Side-chain changes in a minibinder for a metal-sulfur cluster assembly factor

The target was a metal-sulfur cluster assembly factor from Bacteroidota, possibly one domain of the full protein. Every structure and binding outcome described here came from computation, not experiment.

Target sequence: MEIAFNDPRYSDKAIVLTALHNVMDPELFVNIIDLGLVFNIEFKGERTIVITMTFSTRACPLSDSIKMGVRNVLSMAFPEYEVDIIVVWEPEWNFTMLTPEGRKLLGLDR

Starting binder, 65 residues: DFEYLTLEELRGMSREEARRYFRRYARERARYYAENFGLTPDEARRLRRNMFRGFQAFYERAAAQ

The predicted pose of the binder on its target:
């Protein structure tokens, strides 16, 4: 995920993006940003952060763990904000969504 | 696909049981990813090992509580 240079919330979204690097996928043990699971970050209204994301699997306990992690790290970075998580299943997650660092962390050469 | 265990189920397993479960889970998931994304045998082995190590660390953390 990239943040547009002219985004009026660029600095805040960059802080969110950095914080989300601390949220680990409990199956692949790589952070959700480097797995490419986060599709959009939006600041809505005065005090709401909206995260649009997917998961590497439809398994319910894994998705709940990741959502909890997202809420935890963002509550630390933006304590007065509410966090809304929008889960999408299209496009389906695949290995082309990994960052170069994510590929390295998974041991993928390509 | 294998179901990911809850913390409660995990705490009810012996270390040996957990190791067997996570070894099988990592194998099945790495096979899935290799088949669906064209991983080389080396890539698939590294992915499997990474997942297994992560599960082991997770189990040890849960058992310490």
């Amino acid at each position: 995920m990239e943040i547009a240079f002219n985004d009026p919330r660029y600095s805040d979204k960059a802080i969110v993006l950095t914080a989300l690097h601390n949220v680990m996928d409990p199956e692949l043990f790589v952070n959700i940003i480097d797995l490419g699971l986060v599709f959009n970050i939006e600041f809505k209204g005065e005090r709401t952060i909206v995260i649009t994301m997917t998961f590497s699997t439809r398994a319910c306990p894994l998705s709940d763990s990741i959502k909890m992690g997202v809420r935890n790290v963002l509550s630390m970075a933006f304590p007065e904000y509410e966090v809304d998580i929008i889960v999408v299943w299209e496009p389906e997650w695949n290995f082309t969504m990994l960052t170069p660092e994510g590929r390295k962390l998974l041991g993928l050469d390509r | 696909d294998f179901e990911y265990l809850t913390l409660e189920e995990l705490r009810g397993m012996s270390r040996e049981e957990a190791r067997r479960y996570f070894r099988r889970y990592a194998r099945e998931r790495a096979r899935y990813y290799a088949e669906n994304f064209g991983l080389t045998p080396d890539e698939a082995r590294r992915l499997r090992r990474n997942m297994f190590r992560g599960f082991q660390a997770f189990y040890e953390r849960a058992a310490a509580q």

The binder met the target mainly through its second and third helices. Its Y25, R29, Y33, M51 and F55 gathered around the target's loop residue E27, while Y33, F37 and L39 surrounded the target's F95. Binder residues E43, R46 and L47 lay along the target's L106 to R110 stretch, and Y4 reached the target's P26 and L62. Each candidate was made from, and compared with, the best design so far, called the template.

1. E60P changed a third-helix glutamate that had no lasting contact with the target. The predicted interface was about as good as the template's. Proline made no contact either, though the binder's L7 gained the target's P61 while Y4 and R29 each lost some packing. This position seemed to matter little, and the template stayed.

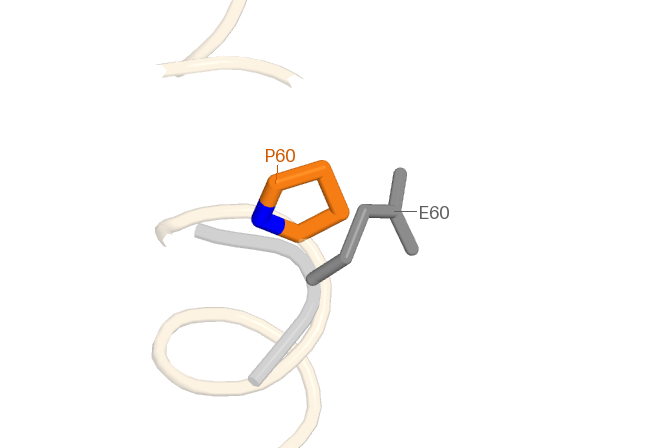
E60P, with the old binder laid onto the new pose and no target residue close enough to draw; close-ups show old side chains in gray, new ones in orange and target residues in blue. Only one of the repeated predictions is pictured each time, with dashes for its possible hydrogen bonds; the text counts only contacts that most of the models share.

2. E43M and L47F replaced a glutamate that lay against the target's L108 and paired with its R110, and a leucine that touched its L106. The candidate was predicted to be a poorer binder and was dropped. No reliable pose emerged, so the lost charge pair and the bulkier ring were only possible causes.

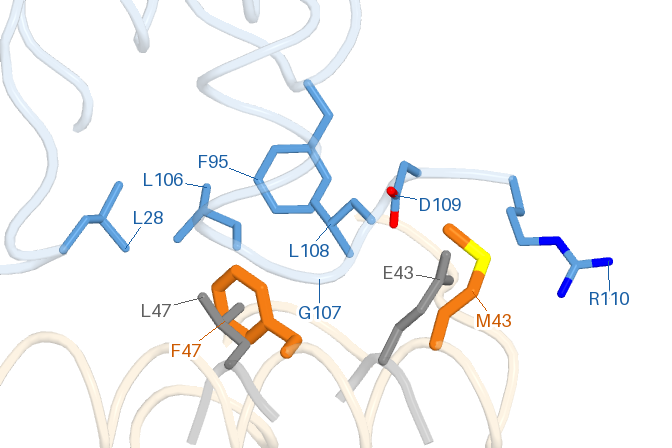
L47F and E43M with the target's L28, F95 and L106 to R110.

3. T6S altered a loop residue with no steady contact, and L47I the leucine against the target's L106. Together they improved predicted binding, and both were kept. S6 remained uninvolved, while I47 met the target's F95 and L108. Isoleucine's earlier branching may have fitted this hydrophobic patch, but the two changes could not be separated.

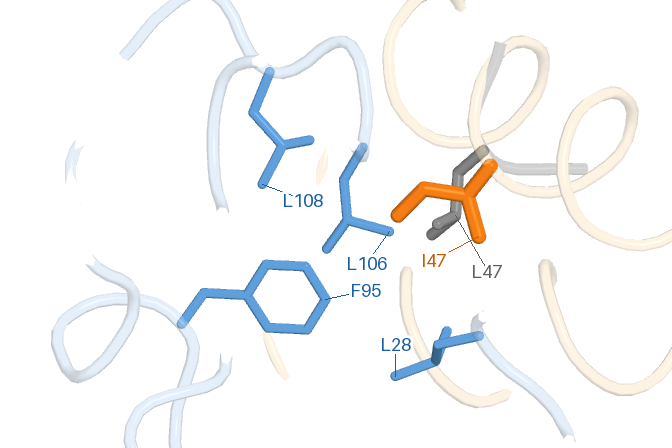
L47I with the target's L28, F95, L106 and L108.

4. Y33H replaced the tyrosine that hydrogen-bonded to the target's E27 and nestled against E27, L28, W93 and F95. The computed interface was far worse, and the change was discarded. The binder had no dependable placement. Histidine, smaller and more polar, probably could not fill a hydrophobic site that drew two target segments together around one ring.

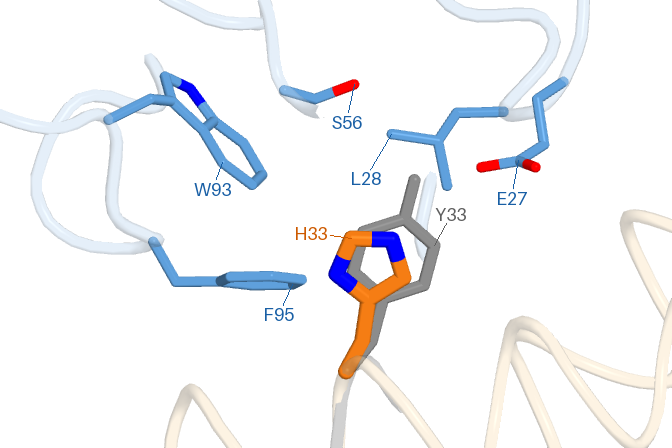
Y33H, laid onto the earlier design's pose, with the target's E27, L28, S56, W93 and F95.

5. Y4H changed the tyrosine touching the target's L62 and P26 backbone, and E43N the glutamate beside its L108 and R110. The model made this a weaker binder, so the template stood. The pose shifted, with H4 hydrogen-bonding to the target's S63 and N43 to its G107 backbone. The binder's F58 gained packing, but R46 lost its salt bridge to the target's D109. The new contacts apparently did not repay those surrendered.

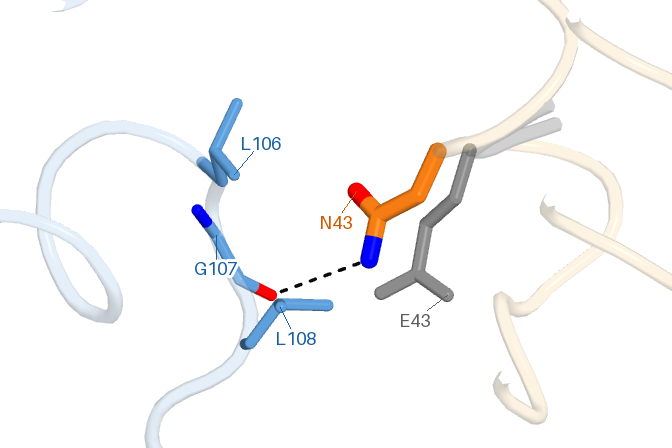
E43N, with the old binder laid onto the new pose, beside the target's L106, G107 and L108.

6. N36K changed a second-helix asparagine that had no regular partner on the target. It strengthened predicted binding and entered the template. K36 formed a salt bridge with the target's E92. A long, positive side chain probably reached an acid that asparagine could not, adding a contact without sacrificing one.

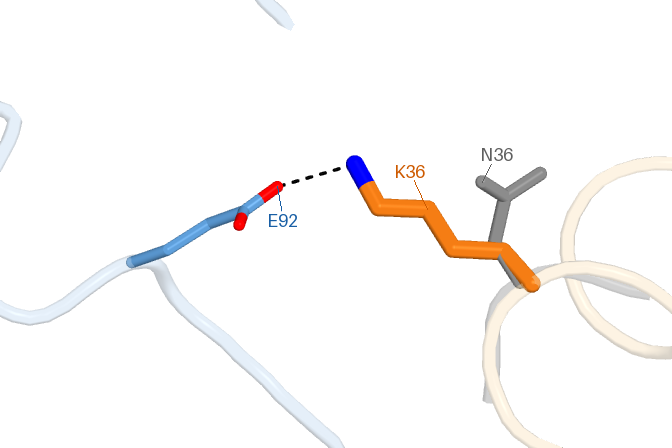
N36K with the target's E92.

7. Y33W, E43R and G54L altered the tyrosine among the target's E27, L28, W93 and F95, the glutamate on its L108, and a glycine grazing its F29. The predicted interface fell far below the template's, and none was kept. The pose was too uncertain to read. All three added bulk, so crowding was plausible, but no single change could be blamed.

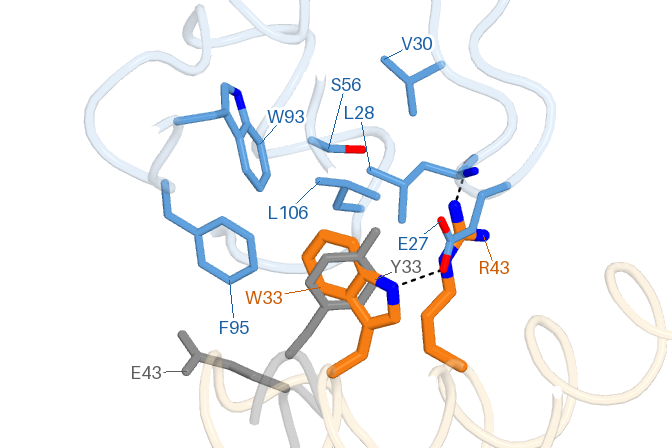
Y33W and E43R with target residues including E27, L28, W93, F95 and L106.

8. F37Y changed the ring against the target's W93, N94 and F95, and R46H the arginine that held its G107 and paired with D109. The candidate was expected to bind less well and was set aside. Y37 retained N94 and F95, while H46 hydrogen-bonded to the target's L106 and G107 backbone. The salt bridge was gone, as was some packing by the binder's I47 and F55. Histidine may have lacked the reach and charge that D109 favored.

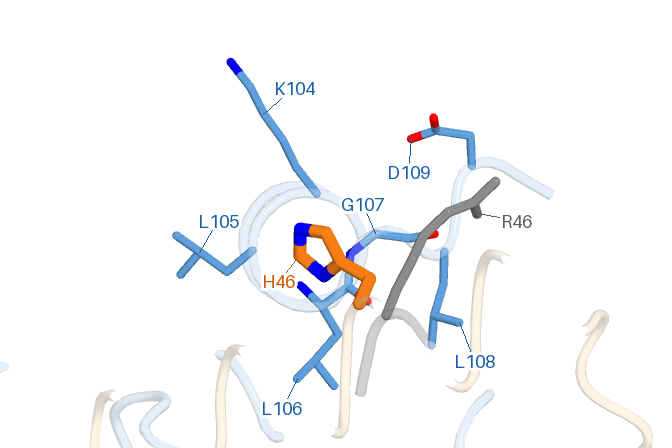
R46H with the target's K104 to D109.

9. F37Y came with F55L and A62L. The binder's F37 had touched the target's W93 to F95, F55 its E27 and F29, and A62 nothing consistently. The changes raised predicted binding, and all three were carried forward. Y37 lay on N94 and F95. L55 packed against the target's L62 and made a backbone-to-backbone hydrogen bond with P26, while the binder's own L62 made no steady contact. A smaller residue at 55 may have let the helix settle closer, though this was not isolated.

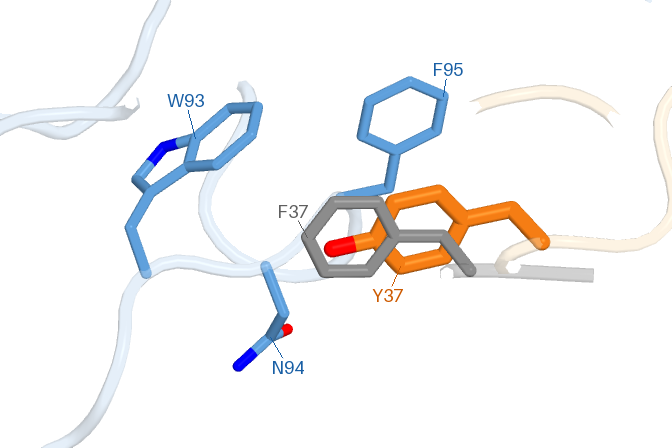
F37Y with the target's W93, N94 and F95.

10. E43K, I47V and L55Y changed three third-helix residues. E43 had lain against the target's L108 and D109, hydrogen-bonding to the D109 backbone; I47 had touched F95 and L106; and L55 had held P26 and L62. The computed interface was much poorer, and the template remained. No trustworthy pose was found. Lysine might have seemed a natural partner for D109, but any benefit was invisible alongside a shortened residue at 47 and an enlarged one at 55.

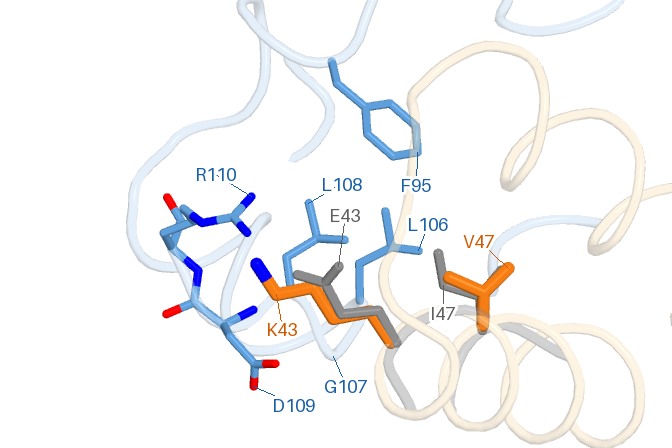
E43K and I47V, laid onto the earlier design's pose, with the target's F95 and L106 to R110.

11. L39W enlarged a loop leucine resting on the target's F95, and G54L replaced the glycine that just brushed its P26 and F29. This was predicted to be a far weaker binder and was dropped. It had no well-defined pose. G54L had now appeared in two large losses, suggesting little room beside the target's loop, although tryptophan could also have crowded F95.

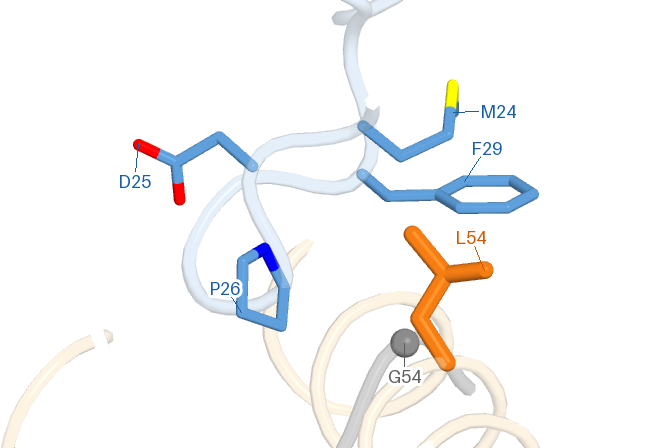
G54L with the target's M24, D25, P26 and F29.

12. Y33V replaced the tyrosine bonded to the target's E27 and packed among L28, W93 and F95, while K36N removed the lysine paired with its E92. They sharply reduced predicted binding and were not kept. V33 reached only F95, and N36 had no stable partner. Earlier templates had tolerated asparagine, so the missing ring probably added substantially to the cost of the lost salt bridge.

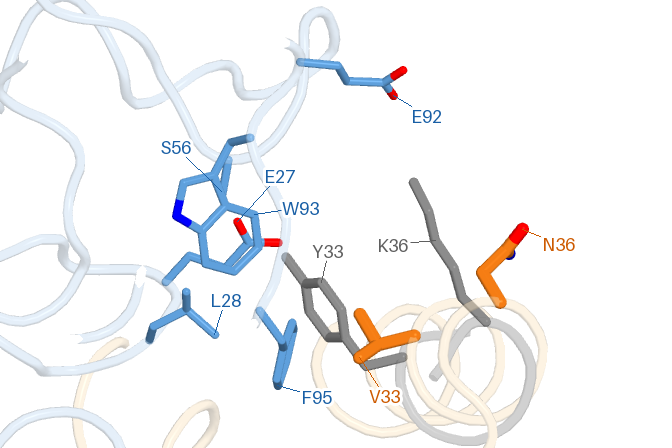
Y33V and K36N with target residues including E27, L28, E92, W93 and F95.

13. Y37F removed the hydroxyl from the ring on the target's N94 and F95, and A44E changed an alanine with no persistent contact. The predicted interface roughly matched the template's, which was retained. F37 touched the same two residues and E44 found no partner, while the binder's N50 lost a hydrogen bond to the target's F29 backbone. The ring at 37 seemed to matter more than its hydroxyl.

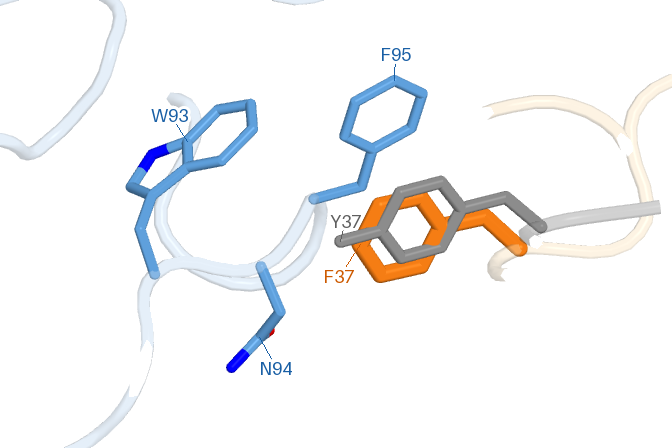
Y37F with the target's W93, N94 and F95.

14. R46N shortened the arginine that engaged the target's G107 and D109, and M51R replaced the methionine against its E27 and L28. The candidate was modelled as a much poorer binder and was discarded. Its placement was unreliable. Losing the salt bridge, putting a charge against L28, or both could have been responsible.

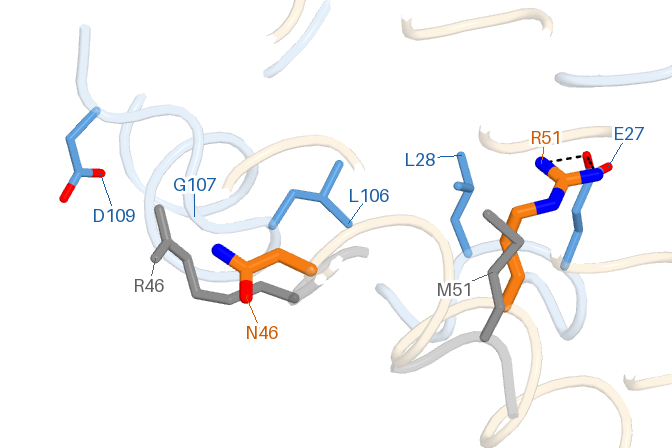
M51R and R46N with the target's E27, L28, L106, G107 and D109.

15. I47L restored leucine where isoleucine touched the target's F95 and L106. It left predicted binding essentially unchanged, and I47 stayed. L47 only skimmed the target's L28 and L106, but the binder's Y25 and R29 gained packing elsewhere. Either isomer apparently served in this setting, a caution against crediting isoleucine alone for the gain in candidate 3.

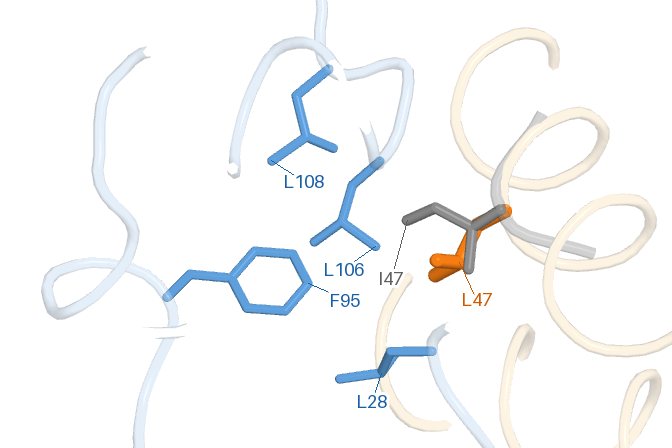
I47L with the target's L28, F95, L106 and L108.

16. Y4M changed a tyrosine that by now had no steady contact, and L5K a leucine that scarcely reached the target's P61. The computed interface improved, and both joined the template. M4 packed against the target's A59, P61 and L62, while K5 stayed marginal and the binder's Y25 let go of the target's E27. Flexible methionine may have fitted this nonpolar patch better than a rigid ring, though lysine's share was unknown.

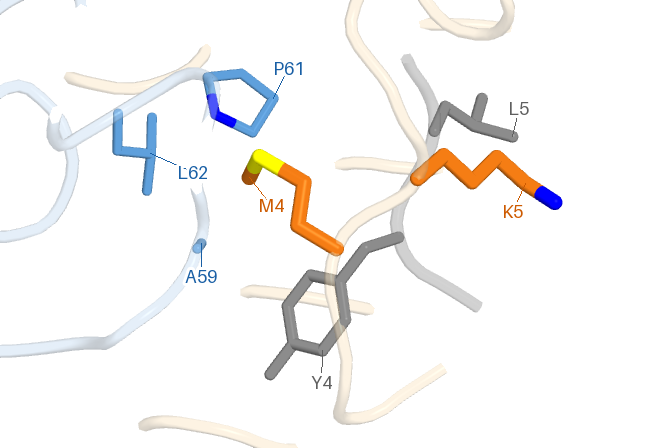
Y4M and L5K with the target's A59, P61 and L62.

17. L10M, Y33S and L55R replaced the leucine on the target's P61, the tyrosine among its L28, W93 and F95, and the leucine against its P26, E27 and L62. The candidate was predicted to bind far less well, and the template held. No credible pose resulted. Two hydrophobic contact residues had become polar at once, a likely but unproven cause.

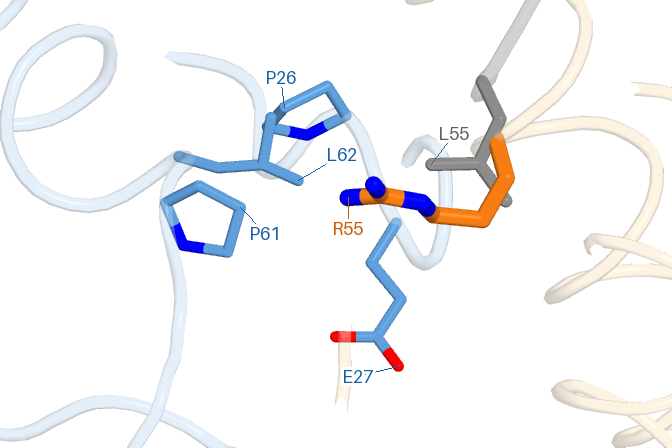
L55R with the target's P26, E27, P61 and L62.

18. R53K exchanged the arginine lying against the target's F29 for another long, basic residue. Predicted binding stayed about level, and R53 was retained. K53 also lay against F29, and the binder's Y25 regained contact with the target's E27. The hydrocarbon stem common to both side chains probably supplied the packing.

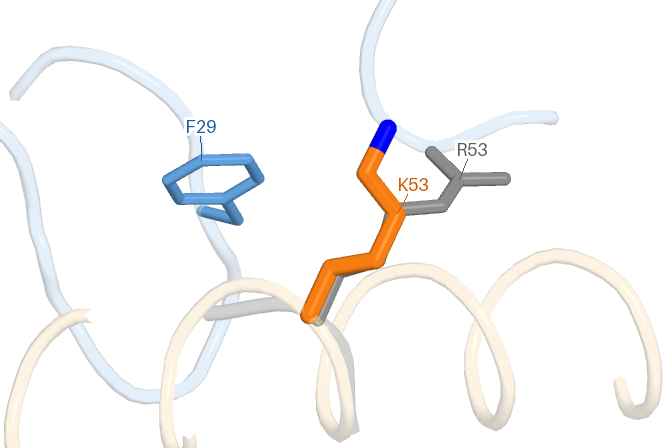
R53K with the target's F29.

19. Y33D replaced the tyrosine among the target's L28, W93 and F95, and L39M the leucine on F95. The predicted interface was far worse, and neither was kept. Both new residues touched F95, but position 33 lost L28 and W93, and the binder's Y37 lost a hydrogen bond to the F95 backbone. Aspartate probably left the site underfilled while bringing negative charge near the target's E27.

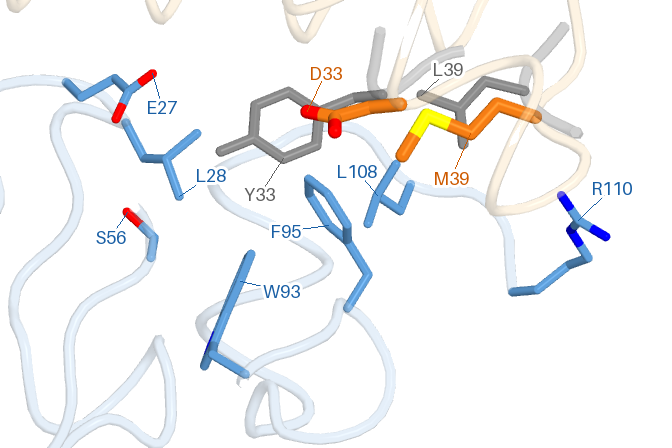
Y33D and L39M with target residues including E27, L28, W93, F95 and L108.

The best design was candidate 16, carrying Y4M, L5K, T6S, N36K, F37Y, L47I, F55L and A62L. Its modelled interface was confident, and it was predicted to bind far better than the starting design.

Final binder: DFEMKSLEELRGMSREEARRYFRRYARERARYYAEKYGLTPDEARRIRRNMFRGLQAFYERLAAQ

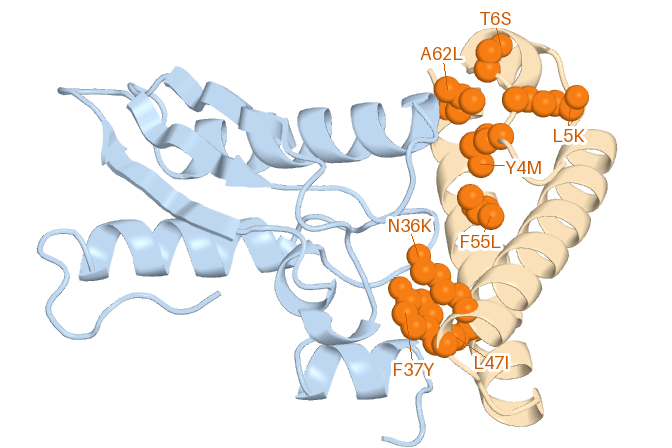
The whole final complex, with the target in pale blue, the binder in pale orange and side chains that differ from the start as orange spheres.

The predictions favored a hydrophobic center built on the binder's Y33, set against the target's L28, W93 and F95. Every candidate that replaced it fared far worse, although only histidine was tried alone. Around the target's F95, they favored tyrosine or phenylalanine at binder position 37, leucine at 39, and isoleucine or leucine at 47. A second nonpolar group, the binder's M4, L10, L55 and F58, covered the area around the target's P61 and L62. Between these, the binder's N50, M51 and a long side chain at 53 lined the target's E27 to F29 loop.

At the edges, the favored design met target acids with basic residues: R29 with E27, K36 with E92, and R46 with D109. The binder's E43 also stayed, despite its like charge near D109, since every candidate replacing it lost ground. The predictions argued most clearly against disturbing Y33. More tentatively, because these changes came in combinations, they disfavored shortening R46, putting bulk at 39 or 54, and placing charge at 51 or 55.